Client: The target is a protein annotated as containing the N-terminal domain of the ATP synthase F1 delta/epsilon subunit, from Alveolata. How does the starting minibinder sit on it?

Target: MSLRASRLLRAGLLPSANTPAGITNRLLLTMGSPRENIFYLKPIDSVTVPGTEGTFTITNNHSLVISQLSPGVITVRDGTELKDFFISDGFVFFNQPSDGTGCCRAEISGVELVPKEALDKDRAAQLLSEVQSAAKETEWDKVKAQLGTNLLNQVIKHAD

Starting design: SEFFDLLDDPVKGKKDEKDKFKEAKKIMGNLEKLSKMTYDERMEIKAKLAPFMRVVMKRIMRR

Predicted structure:
Amino acid sequence: MSLRASRLLRAGLLPSANTPAGITNRLLLTMGSPRENIFYLKPIDSVTVPGTEGTFTITNNHSLVISQLSPGVITVRDGTELKDFFISDGFVFFNQPSDGTGCCRAEISGVELVPKEALDKDRAAQLLSEVQSAAKETEWDKVKAQLGTNLLNQVIKHAD
Amino acid sequence: SEFFDLLDDPVKGKKDEKDKFKEAKKIMGNLEKLSKMTYDERMEIKAKLAPFMRVVMKRIMRR
């Protein structure tokens, strides 16, 4: 009965974990999906996200933000290193530091999050065409047709 | 369509899974409700949607 307790990394505790030793005045990114944690309290310079009201960039000097994210591209910058991801539906929560380190925290979570290079533009276009041409006789068919449509458009627009 | 048939795989043989999906989708559109949840609770909501989105992702993955 202690196996779950010995894995104290419950989702509700991740944002409250201590800042990594020796790190000050850096933006700490936690980013992932139910399938995979991609970053956990990783020091970065900035992250640019597809907010529902427009693309915006979060740094270690930002006001408190709670924002819904549209499907689209997330860019994580750490020095000269840039990493791009496609996110489906998701959210960003940003908090100022509470532990004296000067490290703000961003939490980005999505239903799916994958490296931008993992997705194929032509396959996305083919699937979107299939969804658009399919018969939609039931409410469940309509729900299925809406699944992924916004992400598919973003993949068609931005994938290589 | 074959894609539409594949989207039924997560609900095959499971009671109320369509309703759980619809409820989770509604909650995902409600930022105020989500902001009052813990990180763990929000992840559980996303986990109800994830199997369906995984079908989409697998269709559009390179190779």

Consultant: Every structure and every change in binding here comes from a prediction, not a measurement. The binder's third helix runs from the target's strands, around Phe93 and Val111, to its helices, around Leu127 and Leu151. The binder's opening loop and first helix meet target Trp140 and Lys144, and its tail follows target Glu117 to Asp120. Each trial is compared with the template, the best design so far.

Client: What happens with Phe52Tyr/Met57Leu?

Consultant: It ranks lower. In the third helix, Tyr52 leaves target Trp140 and hydrogen-bonds to the backbone of target Lys144. Leu57 keeps methionine's partners, target Glu112, Val114, Leu119 and Leu151. Either mutation could be responsible.

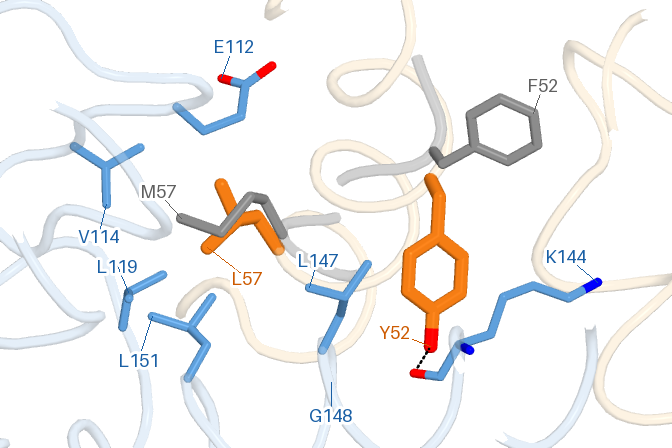
Met57Leu and Phe52Tyr near target Val114, Lys144 and Leu151, with old side chains gray, new ones orange and target residues blue. Here and below, any dashes link polar atoms that lie close in one sampled model; only those that persist from model to model count as bonds in the text.

Client: And Leu7Tyr/Tyr39Glu?

Consultant: That scores far below the template. In the opening loop, Leu7 rests against target Lys144, whereas tyrosine finds no lasting partner. At the start of the third helix, Tyr39 touches target Gly12 and Glu107. Glutamate there puts negative charge beside Glu107, so repulsion plausibly contributes.

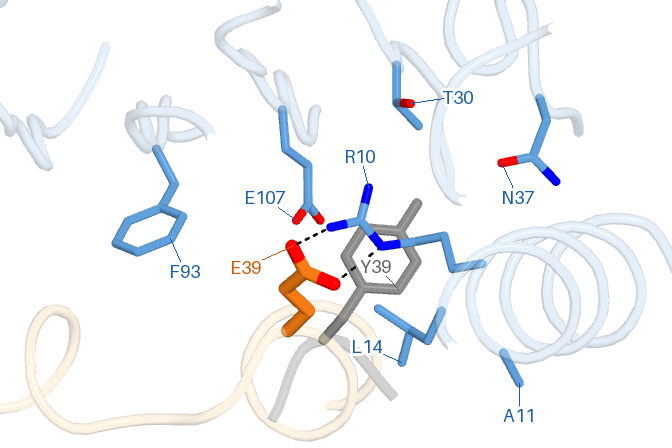
Tyr39Glu with target Thr30, Phe93 and Glu107.

Client: How does Asp8Gly/Ile60Phe fare?

Consultant: It ranks much lower, and the model cannot place it reliably. In the template, Asp8 hydrogen-bonds to target Trp140 and pairs with target Lys144, while Ile60 nestles among target Leu119, Ala124, Leu127 and Leu152. Glycine removes the charge and phenylalanine may crowd the pocket, but both explanations are inferences.

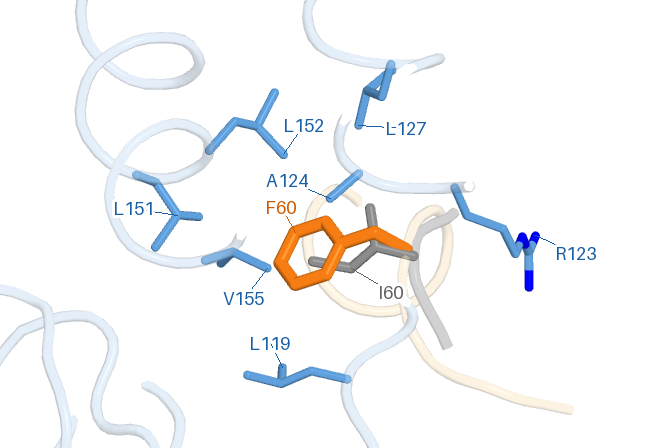
Ile60Phe among target Leu119, Leu127 and Leu152.

Client: What about Phe3Trp/Met61Ile?

Consultant: This falls far below the template, with no dependable binding arrangement. The original Phe3 lies against target Leu127 and Val131, and Met61, in the tail, against target Ala118. A larger ring or a branched side chain might fit poorly, though I cannot tell which.

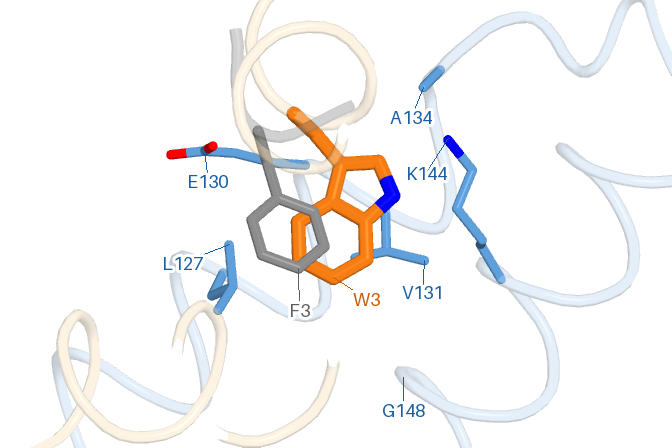
Phe3Trp near target Leu127, Glu130 and Val131.

Client: Next is Leu34Met/Tyr39Asn.

Consultant: It is predicted to bind more weakly. Met34, in the second helix, still meets target Phe91. Asn39 loses the tyrosine's contacts and only grazes target Leu13 and Leu14, while binder Arg42 loses its salt bridge to target Glu107. The smaller side chain may support this end less well.

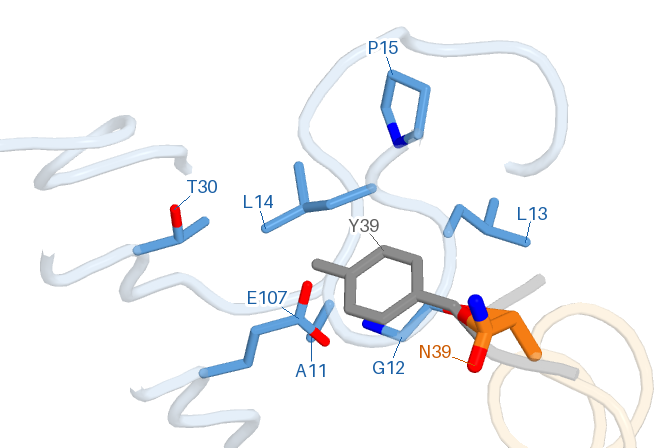
Tyr39Asn near target Leu13, Leu14 and Glu107.

Client: What does Asp8Arg/Met53Ala do?

Consultant: The design ranks lower. Arg8 gives up the bonds to target Trp140 and Lys144. Met53 reaches from the third helix to target Ser88, Val111, Glu112, Leu147 and Gly148, but alanine retains only Glu112. Both the reversed charge and the lost hydrophobic bulk are plausible costs.

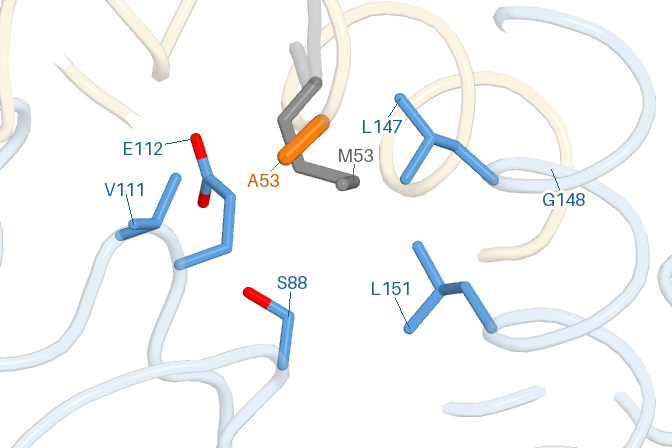
Met53Ala with target Val111, Glu112 and Leu147.

Client: And Arg42Ile/Arg62Thr?

Consultant: It scores about level with the template, which stays. Ile42 trades the salt bridge to target Glu107 for contact with target Phe91, keeping Phe93. In the tail, Thr62 loses hydrogen bonds to target Glu117 and Leu119 but preserves the backbone pairing with target Ala118. Neither arginine seems indispensable, although gains and losses could be cancelling.

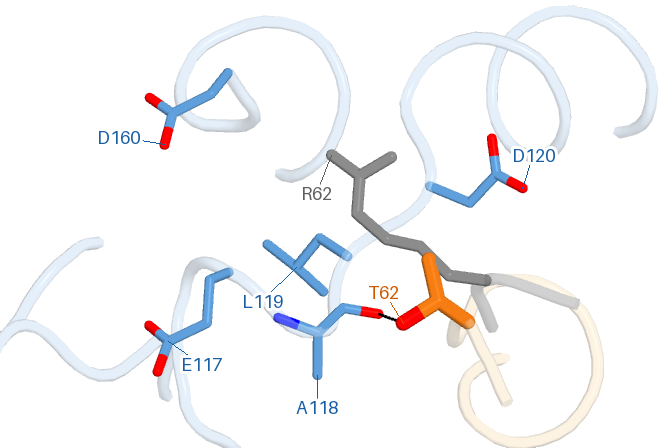
Arg62Thr beside target Glu117, Ala118 and Asp120.

Client: How about Tyr39Arg/Leu49Ser?

Consultant: It ranks far lower, and its position on the target is uncertain. Leu49, in the third helix, normally covers target Val111, a job that small, polar serine probably does poorly. Arg39 might seem a match for target Glu107, but there is no trustworthy structure to support that.

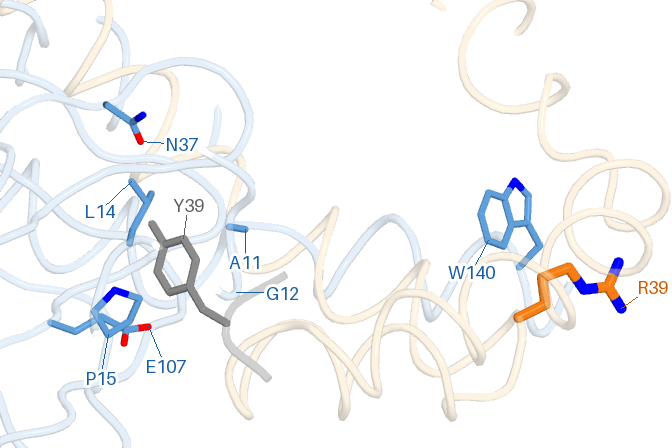
Tyr39Arg, laid onto the earlier design's pose, near target Gly12, Asn37 and Glu107.

Client: What comes of Lys46Ala/Met57Ile?

Consultant: It scores above the template and replaces it. In the third helix, Ala46 keeps target Pro34 and Val111 while giving up lysine's contacts with target Ser109 and Gly110, including a hydrogen bond. Ile57 has the same partners as methionine. Compact, less flexible side chains may suit these largely nonpolar spots, but the contacts alone do not explain the gain or divide the credit.

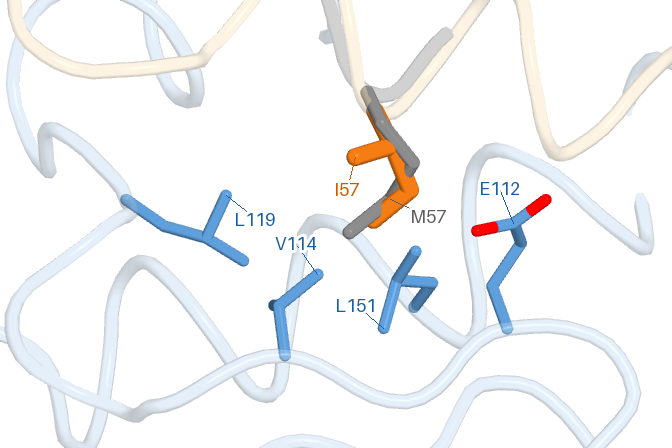
Met57Ile with target Glu112, Val114, Leu119 and Leu151.

Client: What about Phe4Lys/Leu49Ile?

Consultant: This is predicted to bind more tightly and becomes the template, carrying Ala46 and Ile57 along. Ile49 stays on target Val111. Lys4 abandons phenylalanine's broad contact with the target, including Val131, Asp141, Lys144 and Ala145. The opening loop rearranges: binder Phe3 now occupies much of that site, and the backbones of binder Ser1 and Phe3 pair with target Ala135. That shift may help, though Ile49 could too.

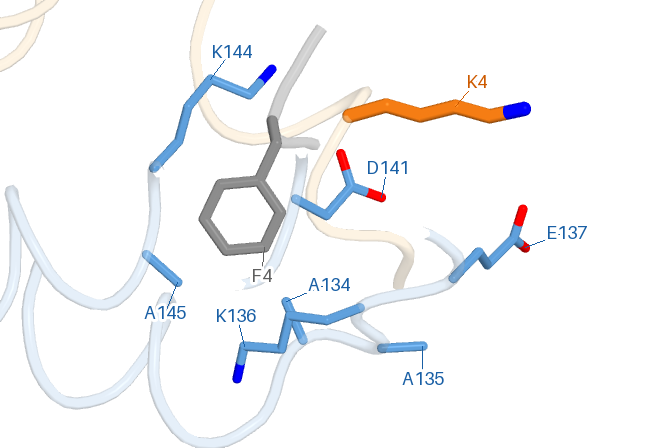
Phe4Lys near target Ala135, Asp141 and Lys144.

Client: How does Ala47Gly/Arg59Leu compare?

Consultant: It ranks lower. Both positions are in the third helix. Gly47 only brushes target Pro34, which alanine rests against. Leu59 keeps target Leu127 and makes a backbone hydrogen bond to target Arg123, but cannot reproduce arginine's salt bridge to target Glu130. The backbone pairing with target Ala135 also disappears.

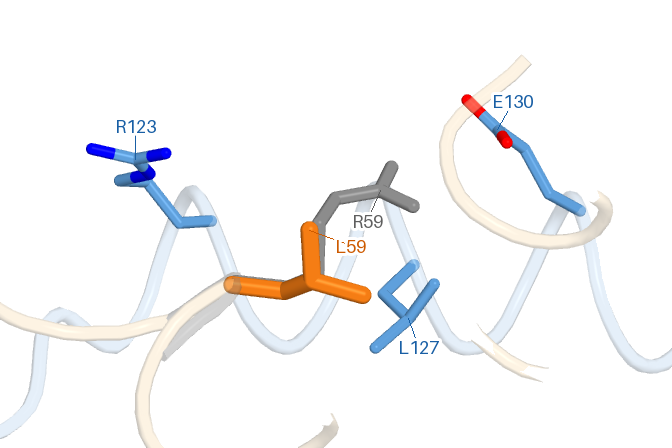
Arg59Leu with target Arg123, Leu127 and Glu130.

Client: And Ala47Gly/Lys58Glu?

Consultant: That scores below the template. Binder position 58 has no persistent target contact with either side chain, while Gly47 again loosens against target Pro34. Suspicion falls on glycine, which lacks alanine's methyl group and tends to destabilize helices, although the charge reversal could matter indirectly.

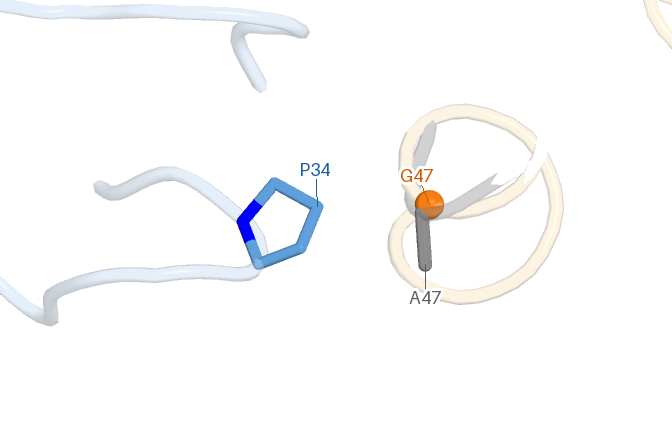
Ala47Gly beside target Pro34.

Client: What is the result for Arg54Ile/Arg59Thr?

Consultant: Predicted binding is much weaker. Arg54, in the third helix, pairs with target Glu112 despite the like charge of target Arg35 nearby, whereas isoleucine only skims target Val111 and Glu112. Thr59 stays against target Leu127 but loses the salt bridge to target Glu130. Leaving both glutamates without their arginines probably contributes.

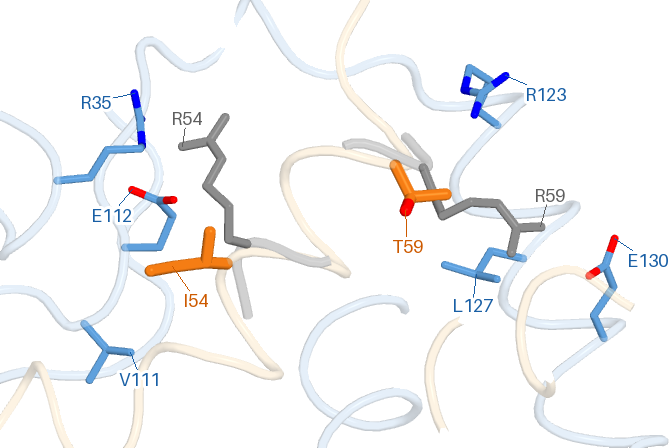
Arg54Ile and Arg59Thr with target Arg35, Glu112, Leu127 and Glu130.

Client: How about Ile49Arg/Arg62Lys?

Consultant: It ranks lower. Arg49 keeps target Val111 and adds a salt bridge to target Asp89, and Lys62 preserves most tail contacts, losing the hydrogen bond to target Leu119. Those contacts do not obviously predict a decline. Placing a charge against hydrophobic Val111 may cost more than the bridge returns.

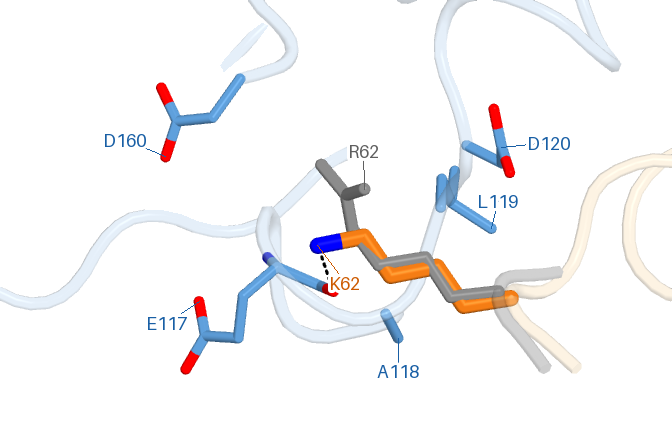
Arg62Lys along target Glu117, Ala118, Leu119 and Asp120.

Client: Next is Lys22Phe/Tyr39Pro.

Consultant: It comes in below the template. Phe22, in the first helix, keeps target Trp140 and adds Val143. In this template, Tyr39 lies against target Thr30 and Glu107 and hydrogen-bonds to the backbone of target Gly32. Proline exchanges all that for target Leu13, making it the likelier cost.

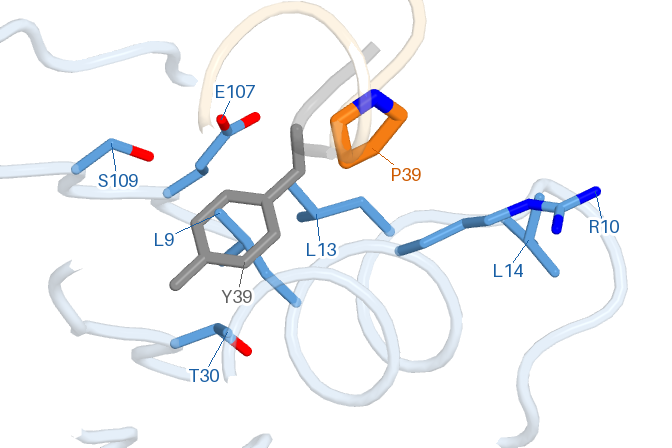
Tyr39Pro near target Leu13, Thr30 and Glu107.

Client: What happens with Ile57Arg/Arg62His?

Consultant: It scores far lower. Arg57 forms a salt bridge with target Glu112, but leaves target Leu119 and Leu151 and approaches the positive charge of target Arg35. His62 keeps the backbone pairing with target Ala118 and hydrogen-bonds to target Leu119 and Asp120. With the tail still attached, I suspect the vacated hydrophobic pocket.

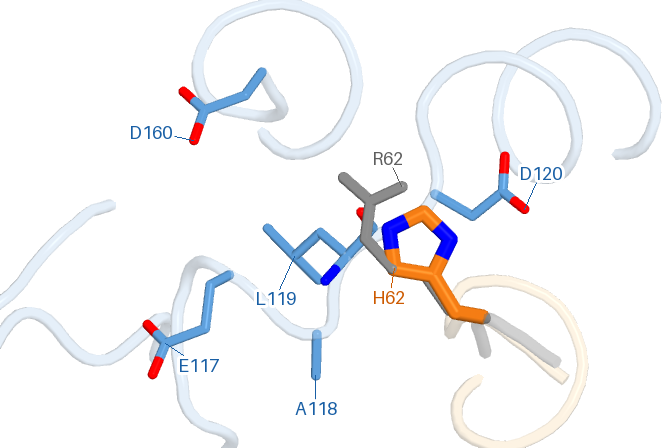
Arg62His beside target Ala118, Leu119 and Asp120.

Client: And Met61Glu/Arg62Glu?

Consultant: The model predicts far weaker binding. Position 61 touches the target only lightly before and after. Glu62 loses the hydrogen bonds to target Glu117, Ala118 and Leu119, barely reaching Asp120 and Arg123. The added negative charges may be repelled by target Glu117 and Asp120, loosening the tail.

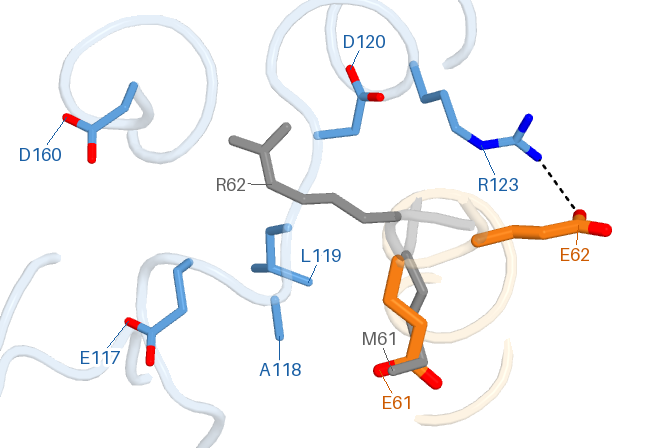
Met61Glu and Arg62Glu near target Glu117, Asp120 and Arg123.

Client: What about Lys22Met/Ile49Val?

Consultant: It ranks about the same, so the template stays. Met22 keeps target Trp140 and adds Val143, while Val49 still covers target Val111. Both preserve nonpolar contact, which may explain the tolerance.

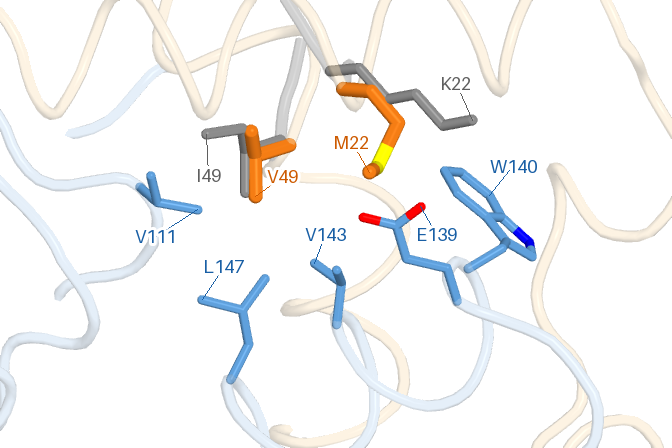
Lys22Met and Ile49Val with target Val111, Trp140 and Val143.

Client: Which design is best overall?

Consultant: The one carrying Phe4Lys/Lys46Ala/Leu49Ile/Met57Ile. It ranks far above the start, and its interface is modelled with confidence.

Final design: SEFKDLLDDPVKGKKDEKDKFKEAKKIMGNLEKLSKMTYDERMEIAAKIAPFMRVVIKRIMRR

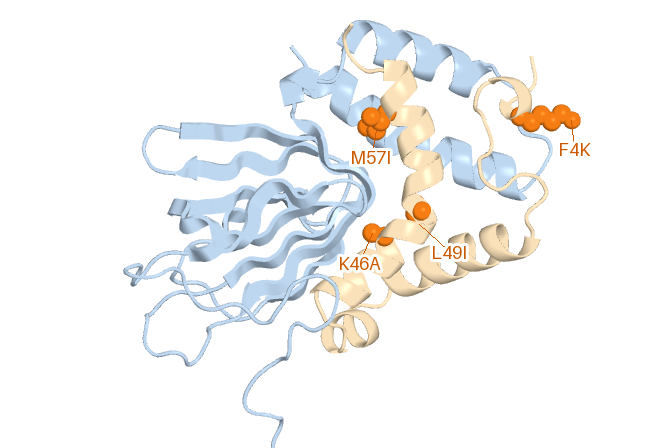
The final complex, with the target pale blue, the binder pale orange and side chains that differ from the start as orange spheres.

Client: So what does this target want from a binder?

Consultant: Mutations came in pairs, so individual preferences are inferences. The predictions favor a hydrophobic face on the third helix: alanines at 46 and 47 against target Pro34, isoleucine or valine at 49 over target Val111, Met53 reaching target Leu147, and isoleucines at 57 and 60 among target Leu119, Leu151 and Leu152. Alongside it, they favor Arg54 and Arg59 opposite target Glu112 and Glu130, and Tyr39 by target Glu107. At the ends, they favor Phe3 between target Val131 and Ala145, and a tail whose backbone pairs with target Ala118. Binder positions 22, 42 and 62 allow some variation.

They disfavor glycine at 47, polar or charged residues at 49, alanine at 53, arginine at 57, an acidic tail and, more tentatively, larger side chains at 3 and 60. A new salt bridge does not appear to make up for a poorly matched hydrophobic site.